User: What is the target?

Advisor: It is ThiS from Bacillales, a small sulfur carrier protein of thiamine biosynthesis. The binder, an antibody Fv, addresses a strand surface and the adjoining C-terminal tail.

User: These are the sequences, numbered sequentially along each chain.

Target: MKIHVNGEAAHIPSGVESIVQLLEYYQLDPKMVIVERNRAILEKELYDETMLEEGDSLELVHFVSGG

Starting design: VH: QVQLVQSGAEVKKPGSSVKVSCKASGGTIRYLAFGWVRQAPGQGLEWMGVILVILDEADYPQRFQGRVTITADESTATAYMELRSLRSDDTAVYYCARSNPELPNGQIMAYWGQGTLVTVSS VL: DIQMTQSPSSLSASVGDRVTITCRASDMISSYLNWYQHKPGEAPKLLIYSASTLQTGVPSRFSGSGSGTDFTLTINNLQPEDFATYYCQQYYNSIYSFGGGTKVEIK

Here is the predicted structure of the unmutated complex.
């Protein structure tokens, strides 16, 4: 699957299907990352049920590392 | 090249407020963080707060909670810091700072404005 | 709020010296620590992030180490342009704080 992540083309393995799986694939903690999908902020509660689609444009915004 | 251009020096009276602007070059600020820092004469650097633009959420150290408001305007690529109820010990140079999205954490402030001198005279 | 204690507050050194500056956090901050250089009349400059990673364009004579609560900035082979005030800054959470600063002066 081909998507864009932070302005860069990315080729995503077939086993990575949801937003939460994508964050795990990048070794990111879902609680520490804001996802904007196709110009809309995705609520954190929806990360596990929102599926990636071919050509998706994602911005992964890192804002807190601890605490 | 990223540049942060701050508004000019100000002279204020005690009890008034000041609002310093920080205009970023280089496109959208939506995915960035901005911070505000000051340095009073003879003192060290002091954080005043940080805003994460996409959420329109700012956080402030306890000593500034209630006196500082940090905002951002995506349409003009400009961050603002307003300090209220000014006192003479608020005389300082005020700096804005911006994150670099290429760094591993979006809270690392890599770009800095030239500074704005605010003088509060009694 | 997390407090950063920096030492020494000042030091005198000669060109070519090795200097060491320490920084201690009041709470565990992992490796979420920056070092900044600040010269009079200039904006602060990021030297090191994530405790030990050099920012692009910073000379390799600067190095950072530490994790948890105790951190160190080392400047090897001190150069004339390195006479400045140095600050540690934690970004463990969104309530940032600086250390008190260390002024490095020419002997």
């Amino acid at each position: 699957m081909k998507i864009h992540v932070n302005g860069e083309a990315a080729h995503i393995p077939s086993g990575v299907e949801s937003i939460v799986q994508l964050l795990e694939y990048y070794q990111l903690d879902p609680k520490m990352v804001i996802v904007e999908r196709n110009r809309a902020i995705l609520e954190k509660e929806l990360y596990d049920e929102t599926m990636l689609e071919e050509g998706d444009s994602l911005e992964l915004v890192h804002f807190v590392s601890g605490g | 090249q990223v540049q942060l251009v701050q508004s000019g020096a100000e002279v204020k009276k005690p009890g008034s407020s000041v609002k310093v602007s920080c205009k970023a070059s280089g496109g959208t600020i939506r995915y960035l963080a901005f911070g505000w820092v000051r340095q009073a004469p003879g003192q060290g650097l002091e954080w005043m707060g940080v805003i994460l633009v996409i959420l329109d959420e700012a956080d402030y150290p306890q000593r500034f909670q209630g006196r500082v408001t940090i905002t951002a305007d995506e349409s003009t690529a400009t961050a603002y810091m307003e300090l209220r109820s000014l006192r003479s010990d608020d005389t300082a140079v005020y700096y804005c700072a911006r994150s670099n999205p290429e760094l591993p954490n979006g809270q690392i402030m890599a770009y800095w404005g030239q500074g704005t001198l605010v003088t509060v005279s009694s | 709020d997390i407090q950063m204690t920096q030492s020494p507050s000042s030091l005198s050194a000669s060109v070519g010296d090795r200097v060491t500056i320490t920084c201690r956090a009041s709470d565990m901050i992992s490796s979420y620590l920056n070092w900044y250089q600040h010269k009079p009349g200039e904006a602060p400059k990021l030297l090191i992030y994530s405790a030990s990673t050099l920012q692009t364009g910073v000379p390799s004579r600067f190095s950072g180490s530490g994790s948890g609560t105790d951190f160190t900035l080392t400047i090897n082979n001190l150069q004339p342009e390195d006479f400045a005030t140095y600050y540690c800054q934690q970004y463990y959470n969104s309530i940032y704080s600086f250390g008190g600063g260390t002024k490095v002066e020419i002997k």

How do they meet?

Advisor: Heavy-chain R30 forms a salt bridge with target E36, while heavy-chain Y31 hydrogen-bonds to E36 and lies against E59 and V61. Heavy-chain L52, I54 and L55 cover a hydrophobic patch of target I34, I41 and F63. Heavy-chain G106 pairs backbones with target H62, and light-chain Y92 meets the tail. All structures and outcomes here are model predictions, untested by experiment.

User: Suppose the first step brings in heavy-chain R30T/I54M. Would this be a poorer binder?

Advisor: Yes, it is predicted to be poorer, with no reliable pose. Threonine cannot keep the salt bridge to target E36, and flexible methionine may fit target I34 and I41 less well. Either could be responsible.

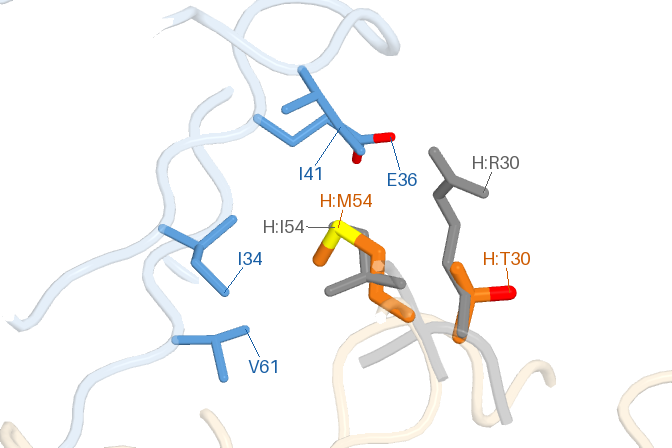
Heavy-chain R30T/I54M near target I34, E36 and I41, with old side chains gray, new ones orange and target residues blue. In every panel, a dashed line is a polar contact in that particular model; a bond that most other predictions lack is treated as absent in the text.

User: I'm curious whether heavy-chain I54P/G106R leaves the target bound more firmly.

Advisor: No, less firmly in the model, and the pose is uncertain. Proline may distort the loop over target I41, while arginine may crowd the backbone pairing with target H62.

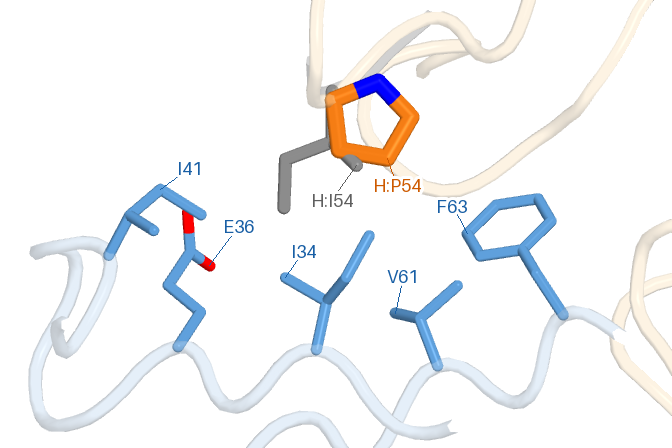
Heavy-chain I54P near target I34, E36 and I41.

User: What is the net effect of heavy-chain R30E/P104L?

Advisor: A predicted net loss, without a dependable pose. Glutamate replaces the positive partner of target E36 with a like charge. The proline only grazes target H62, though it may shape its loop.

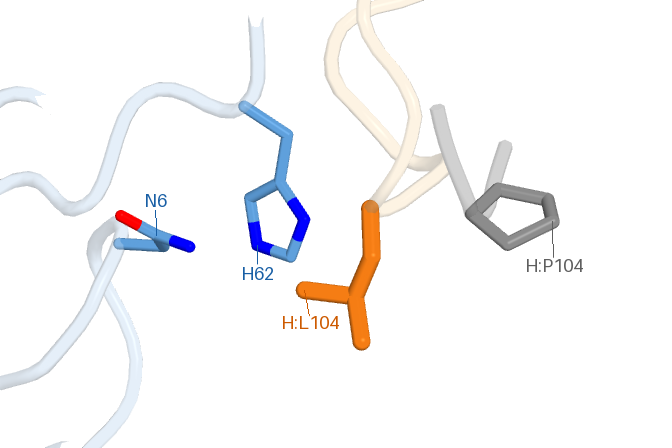
Heavy-chain P104L, overlaid on the earlier pose, near target N6 and H62.

User: Suppose heavy-chain E102S and light-chain S94I were present. Would binding suffer?

Advisor: No, it is predicted to improve, and this becomes the running best. Neither old residue has a steady contact. Now the serine brushes target H62 and the isoleucine rests on target V64, a plausible hydrophobic gain, though the changes are not separated. The pose shifts, giving up the H62 backbone pairing and heavy-chain Q107's packing against target F63.

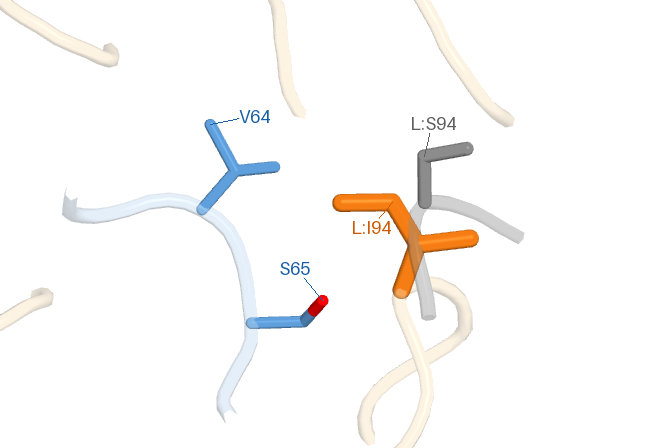
Light-chain S94I near target V64 and S65.

User: Does heavy-chain L52I/N105D hold the target more firmly than the running best?

Advisor: No, less firmly by prediction. Position 52 moves from target V64 to F63, and the aspartate reaches V64, where the asparagine had no steady contact. The pose shifts and the backbone pairing with target H62 returns, so the contacts leave the loss unexplained.

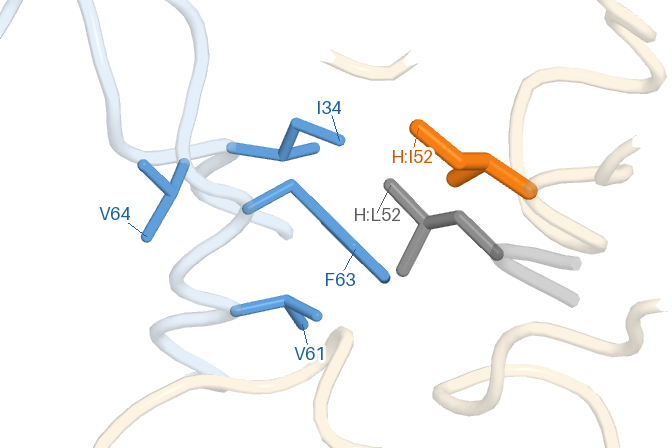
Heavy-chain L52I near target F63 and V64.

User: What is the net effect of heavy-chain S99N/L103F with light-chain N93G?

Advisor: Essentially none is predicted, so the running best stays. The phenylalanine lies against target Y26, L28 and L60, where leucine met N6 and Y26, perhaps an even trade. The other positions only skim the target before and after.

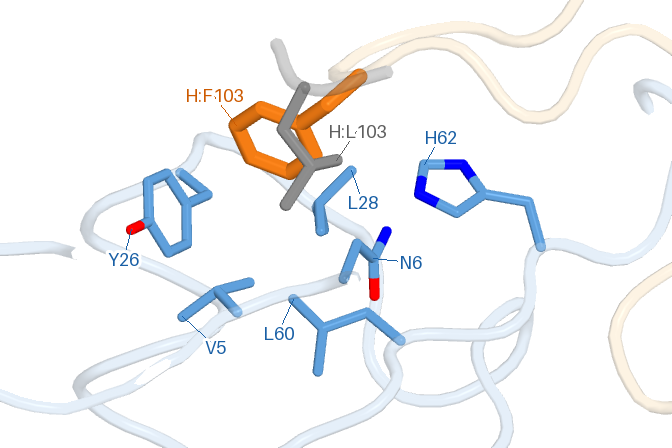
Heavy-chain L103F near target N6, Y26, L28 and L60.

User: Suppose we take heavy-chain Y31N/I108L with light-chain Y96F. Is that a poorer binder?

Advisor: Yes, a poorer one in the model. The asparagine hydrogen-bonds to target E59 but lacks tyrosine's reach to E36 and V61, and position 108 loses its faint contact. The phenylalanine meets target F63 but has no hydroxyl to bond to the V64 backbone. Heavy-chain R30 also ends up near target R39, a like charge.

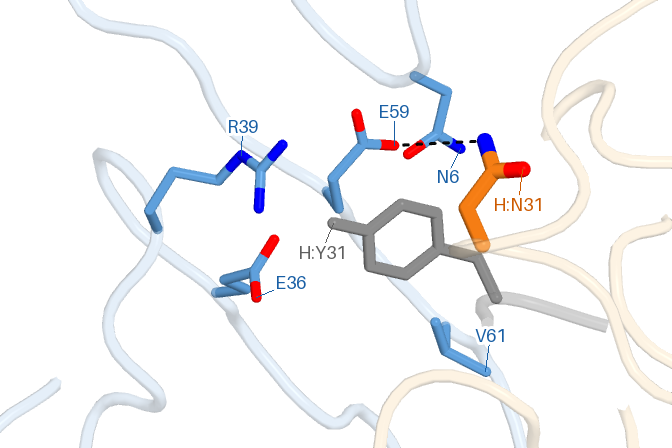
Heavy-chain Y31N near target E36, E59 and V61.

User: I wonder whether heavy-chain L52I with light-chain S31D gives a firmer hold.

Advisor: No, a weaker one is expected. Light-chain position 31 has no steady contact either way, and the isoleucine again trades target V64 for F63. Heavy-chain Q107 gains contacts, yet both L52I variants lose, hinting that leucine's shape fits better.

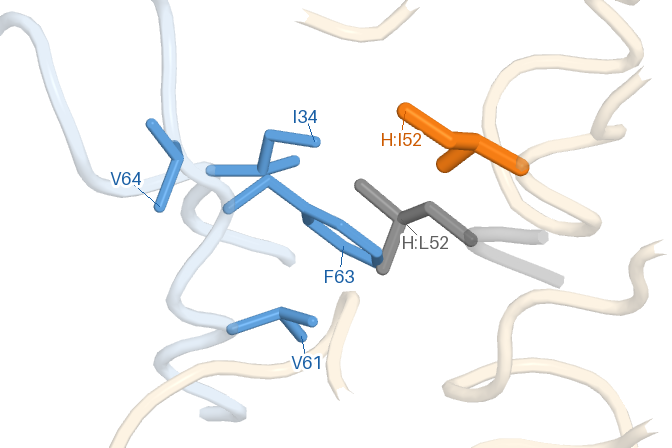
Heavy-chain L52I near target V61, F63 and V64.

User: What does heavy-chain S99R with light-chain Y92D do overall?

Advisor: It brings a large predicted loss, with no trustworthy pose. The tyrosine lies against target G67 and pairs backbones with it, and aspartate removes that broad ring. Arginine may be too bulky where serine grazes target F63.

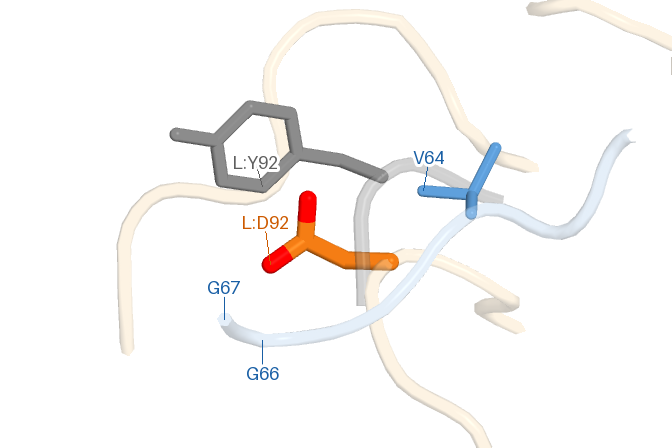
Light-chain Y92D near target V64, G66 and G67.

User: Suppose heavy-chain L55F and light-chain I94T were present. Would binding be poorer?

Advisor: Yes, far poorer by prediction, and the pose is unresolved. Phenylalanine may overfill leucine's place on target I34, while threonine offers target V64 a smaller, more polar partner.

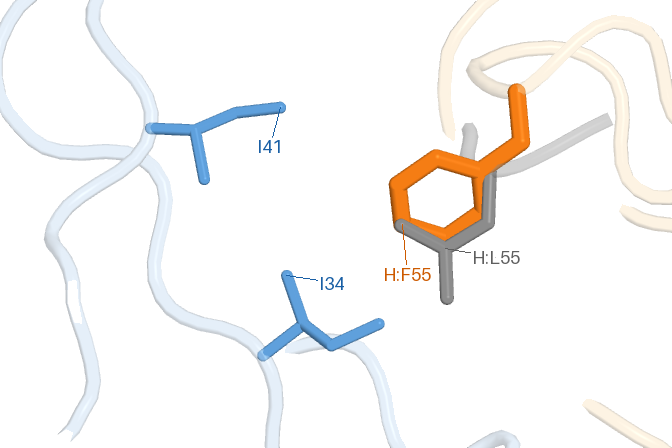
Heavy-chain L55F near target I34 and I41.

User: Is the target held more firmly with heavy-chain L103V/Q107Y/I108L?

Advisor: No, less firmly in the model. The tyrosine spreads over target V61, H62 and F63, which glutamine hardly reached, and the loop gains backbone bonds to H62. But valine gives up the packing on target N6 and Y26, and position 108 drifts away, which may outweigh those gains.

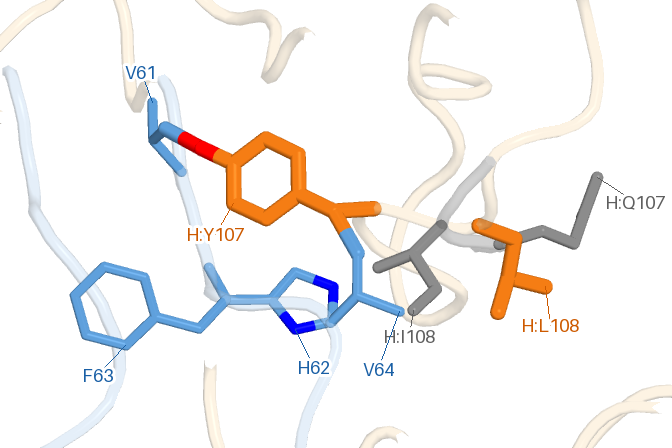
Heavy-chain Q107Y/I108L near target V61, H62 and F63, with the old binder overlaid on the new pose.

User: What is the net effect of heavy-chain Y31F/I108T with light-chain Y92Q?

Advisor: A large computed loss, with no reliable pose. Phenylalanine lacks the hydroxyl that bonds to target E36, glutamine removes the ring beside target G67, and threonine adds polarity near target F63 and V64. Their shares cannot be separated.

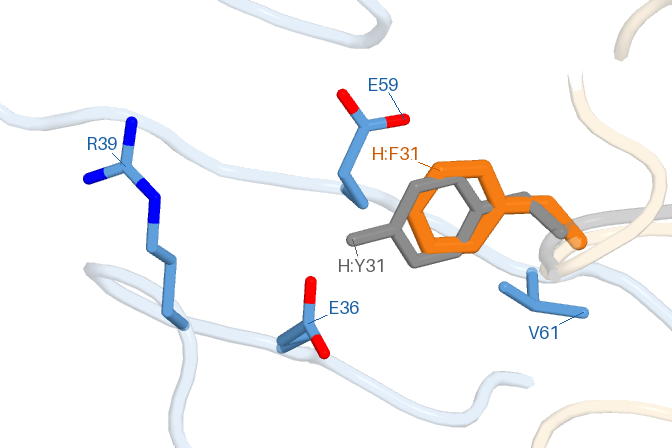
Heavy-chain Y31F near target E36, E59 and V61.

User: Suppose the change is heavy-chain R30I/G106N. Would the binder be poorer?

Advisor: Yes, much poorer by prediction, with no settled pose. This is another loss accompanying removal of the salt bridge to target E36. Asparagine may also sit badly where glycine skims target H62 and F63.

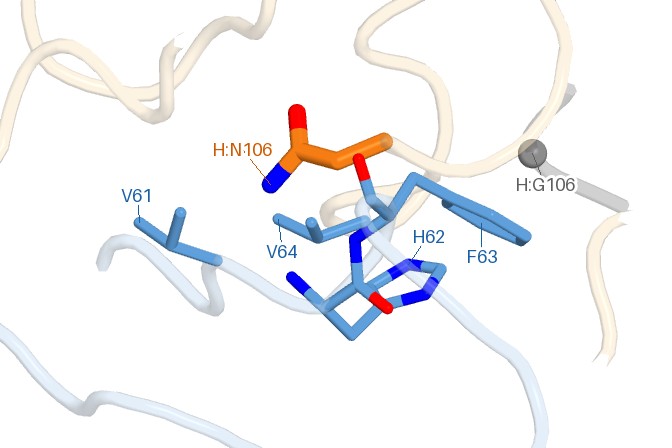
Heavy-chain G106N, overlaid on the earlier pose, near target H62 and F63.

User: I'm curious whether heavy-chain Y31K/L52P/L103M tightens the hold.

Advisor: No, it is predicted to loosen it. Lysine forms a salt bridge with target E59 and keeps V61, but loses the bond to E36. Proline only brushes target V64, where leucine packed, and methionine moves from target N6 and Y26 to L28 and H62. The new charge pair apparently cannot compensate.

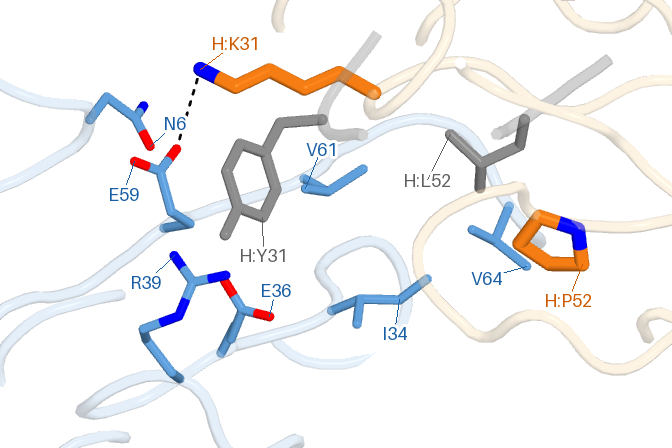
Heavy-chain Y31K/L52P near target E36, E59, V61 and V64.

User: What is the net effect of heavy-chain N105D/Q107G?

Advisor: A large predicted gain, making this the running best. Unlike the asparagine, the aspartate engages the target, hydrogen-bonding to H62 and the V64 backbone and nestling against F63. Heavy-chain P104 and G106 add backbone bonds to target H62. Glycine, which like glutamine only grazes target F63, may let the loop settle. N105D lost alongside L52I, so its value may depend on its companions.

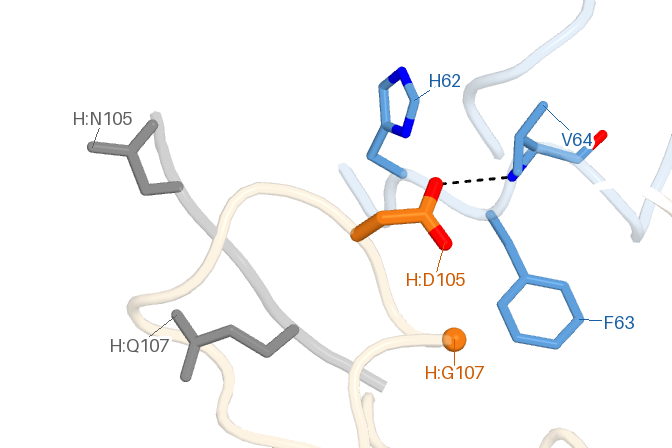
Heavy-chain N105D/Q107G near target H62, F63 and V64, with the old binder overlaid on the new pose.

User: Suppose heavy-chain I54Y and light-chain Y91H were added. Would binding be poorer?

Advisor: Yes, far poorer in the model, with no dependable pose. Tyrosine may be too large for isoleucine's place against target E36 and I41, and histidine offers target V64 a smaller, more polar ring.

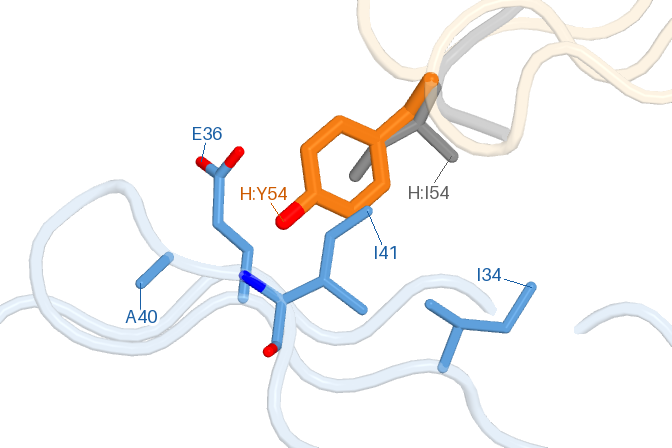
Heavy-chain I54Y, overlaid on the earlier pose, near target E36 and I41.

User: Does heavy-chain Y31D/G107L leave the target bound more firmly?

Advisor: No, far less firmly by prediction, and the pose is uncertain. Aspartate puts a negative charge where tyrosine meets target E36 and E59, and leucine may crowd the loop beside target F63.

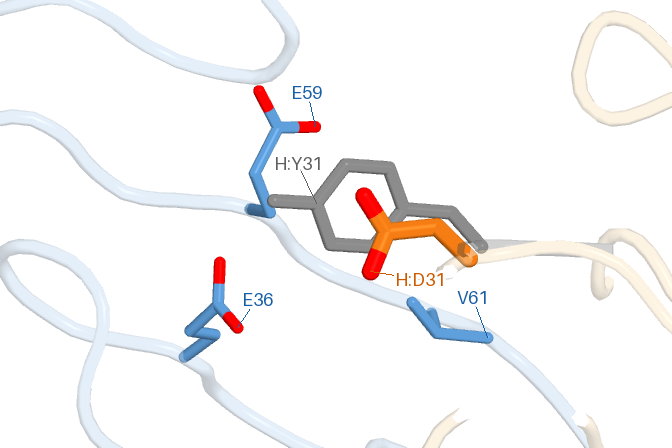
Heavy-chain Y31D, overlaid on the earlier pose, near target E36 and E59.

User: What is the net effect of heavy-chain T28S/I54V/G106V?

Advisor: A predicted net gain, giving a new running best. Valine 106 keeps glycine's backbone pairing with target H62 and adds packing against F63. Valine 54 keeps target I41 but leaves E36, and position 28 still has no steady contact. Heavy-chain L52 gains target V61, and heavy-chain L55 gains I41. Closer hydrophobic packing may explain it, though no change is isolated.

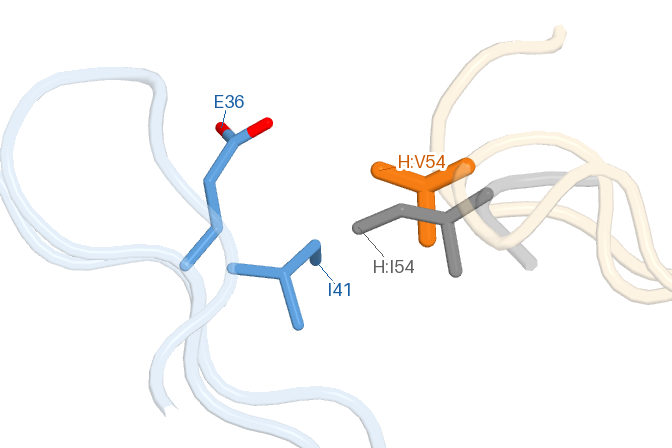
Heavy-chain I54V near target E36 and I41.

User: Which design is best overall?

Advisor: That one, which carries heavy-chain T28S/I54V/E102S/N105D/G106V/Q107G and light-chain S94I. It is predicted to bind far better than the start, with a confidently modelled interface.

Final design: VH: QVQLVQSGAEVKKPGSSVKVSCKASGGSIRYLAFGWVRQAPGQGLEWMGVILVVLDEADYPQRFQGRVTITADESTATAYMELRSLRSDDTAVYYCARSNPSLPDVGIMAYWGQGTLVTVSS VL: DIQMTQSPSSLSASVGDRVTITCRASDMISSYLNWYQHKPGEAPKLLIYSASTLQTGVPSRFSGSGSGTDFTLTINNLQPEDFATYYCQQYYNIIYSFGGGTKVEIK

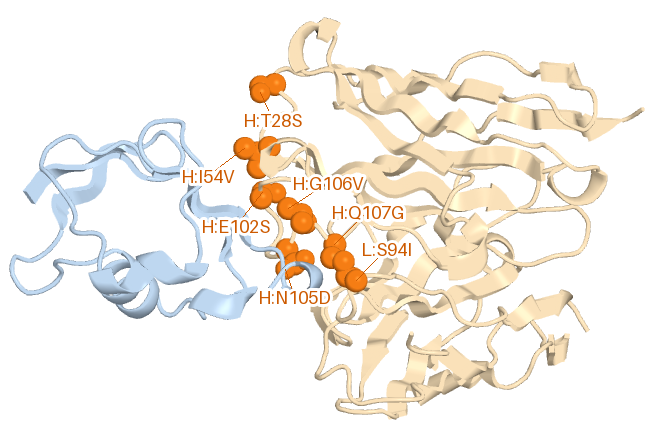
The final complex, target pale blue and binder pale orange, with side chains that differ from the start as orange spheres.

User: What does this target want from a binder?

Advisor: At the acidic patch of target E36 and E59, the predictions favor heavy-chain R30 and Y31, a positive charge beside a hydrogen-bonding ring. Over target I34, I41, V61 and F63, they favor aliphatic side chains: heavy-chain L52, V54 and L55. Along target H62 to V64, they favor backbone bonds from heavy-chain P104 and V106, with D105 accepting hydrogen bonds and a small G107 nearby. Around the tail, they favor light-chain Y32, Y91 and Y92 against target V64, and light-chain I94 against target F63 and S65.

Every step combines changes, so the cautions are inferences. The predictions disfavor replacing heavy-chain R30 or Y31, especially with acids, putting rings or proline into heavy-chain positions 52, 54 and 55 as tried, and swapping light-chain Y91, Y92 or I94 for more polar residues.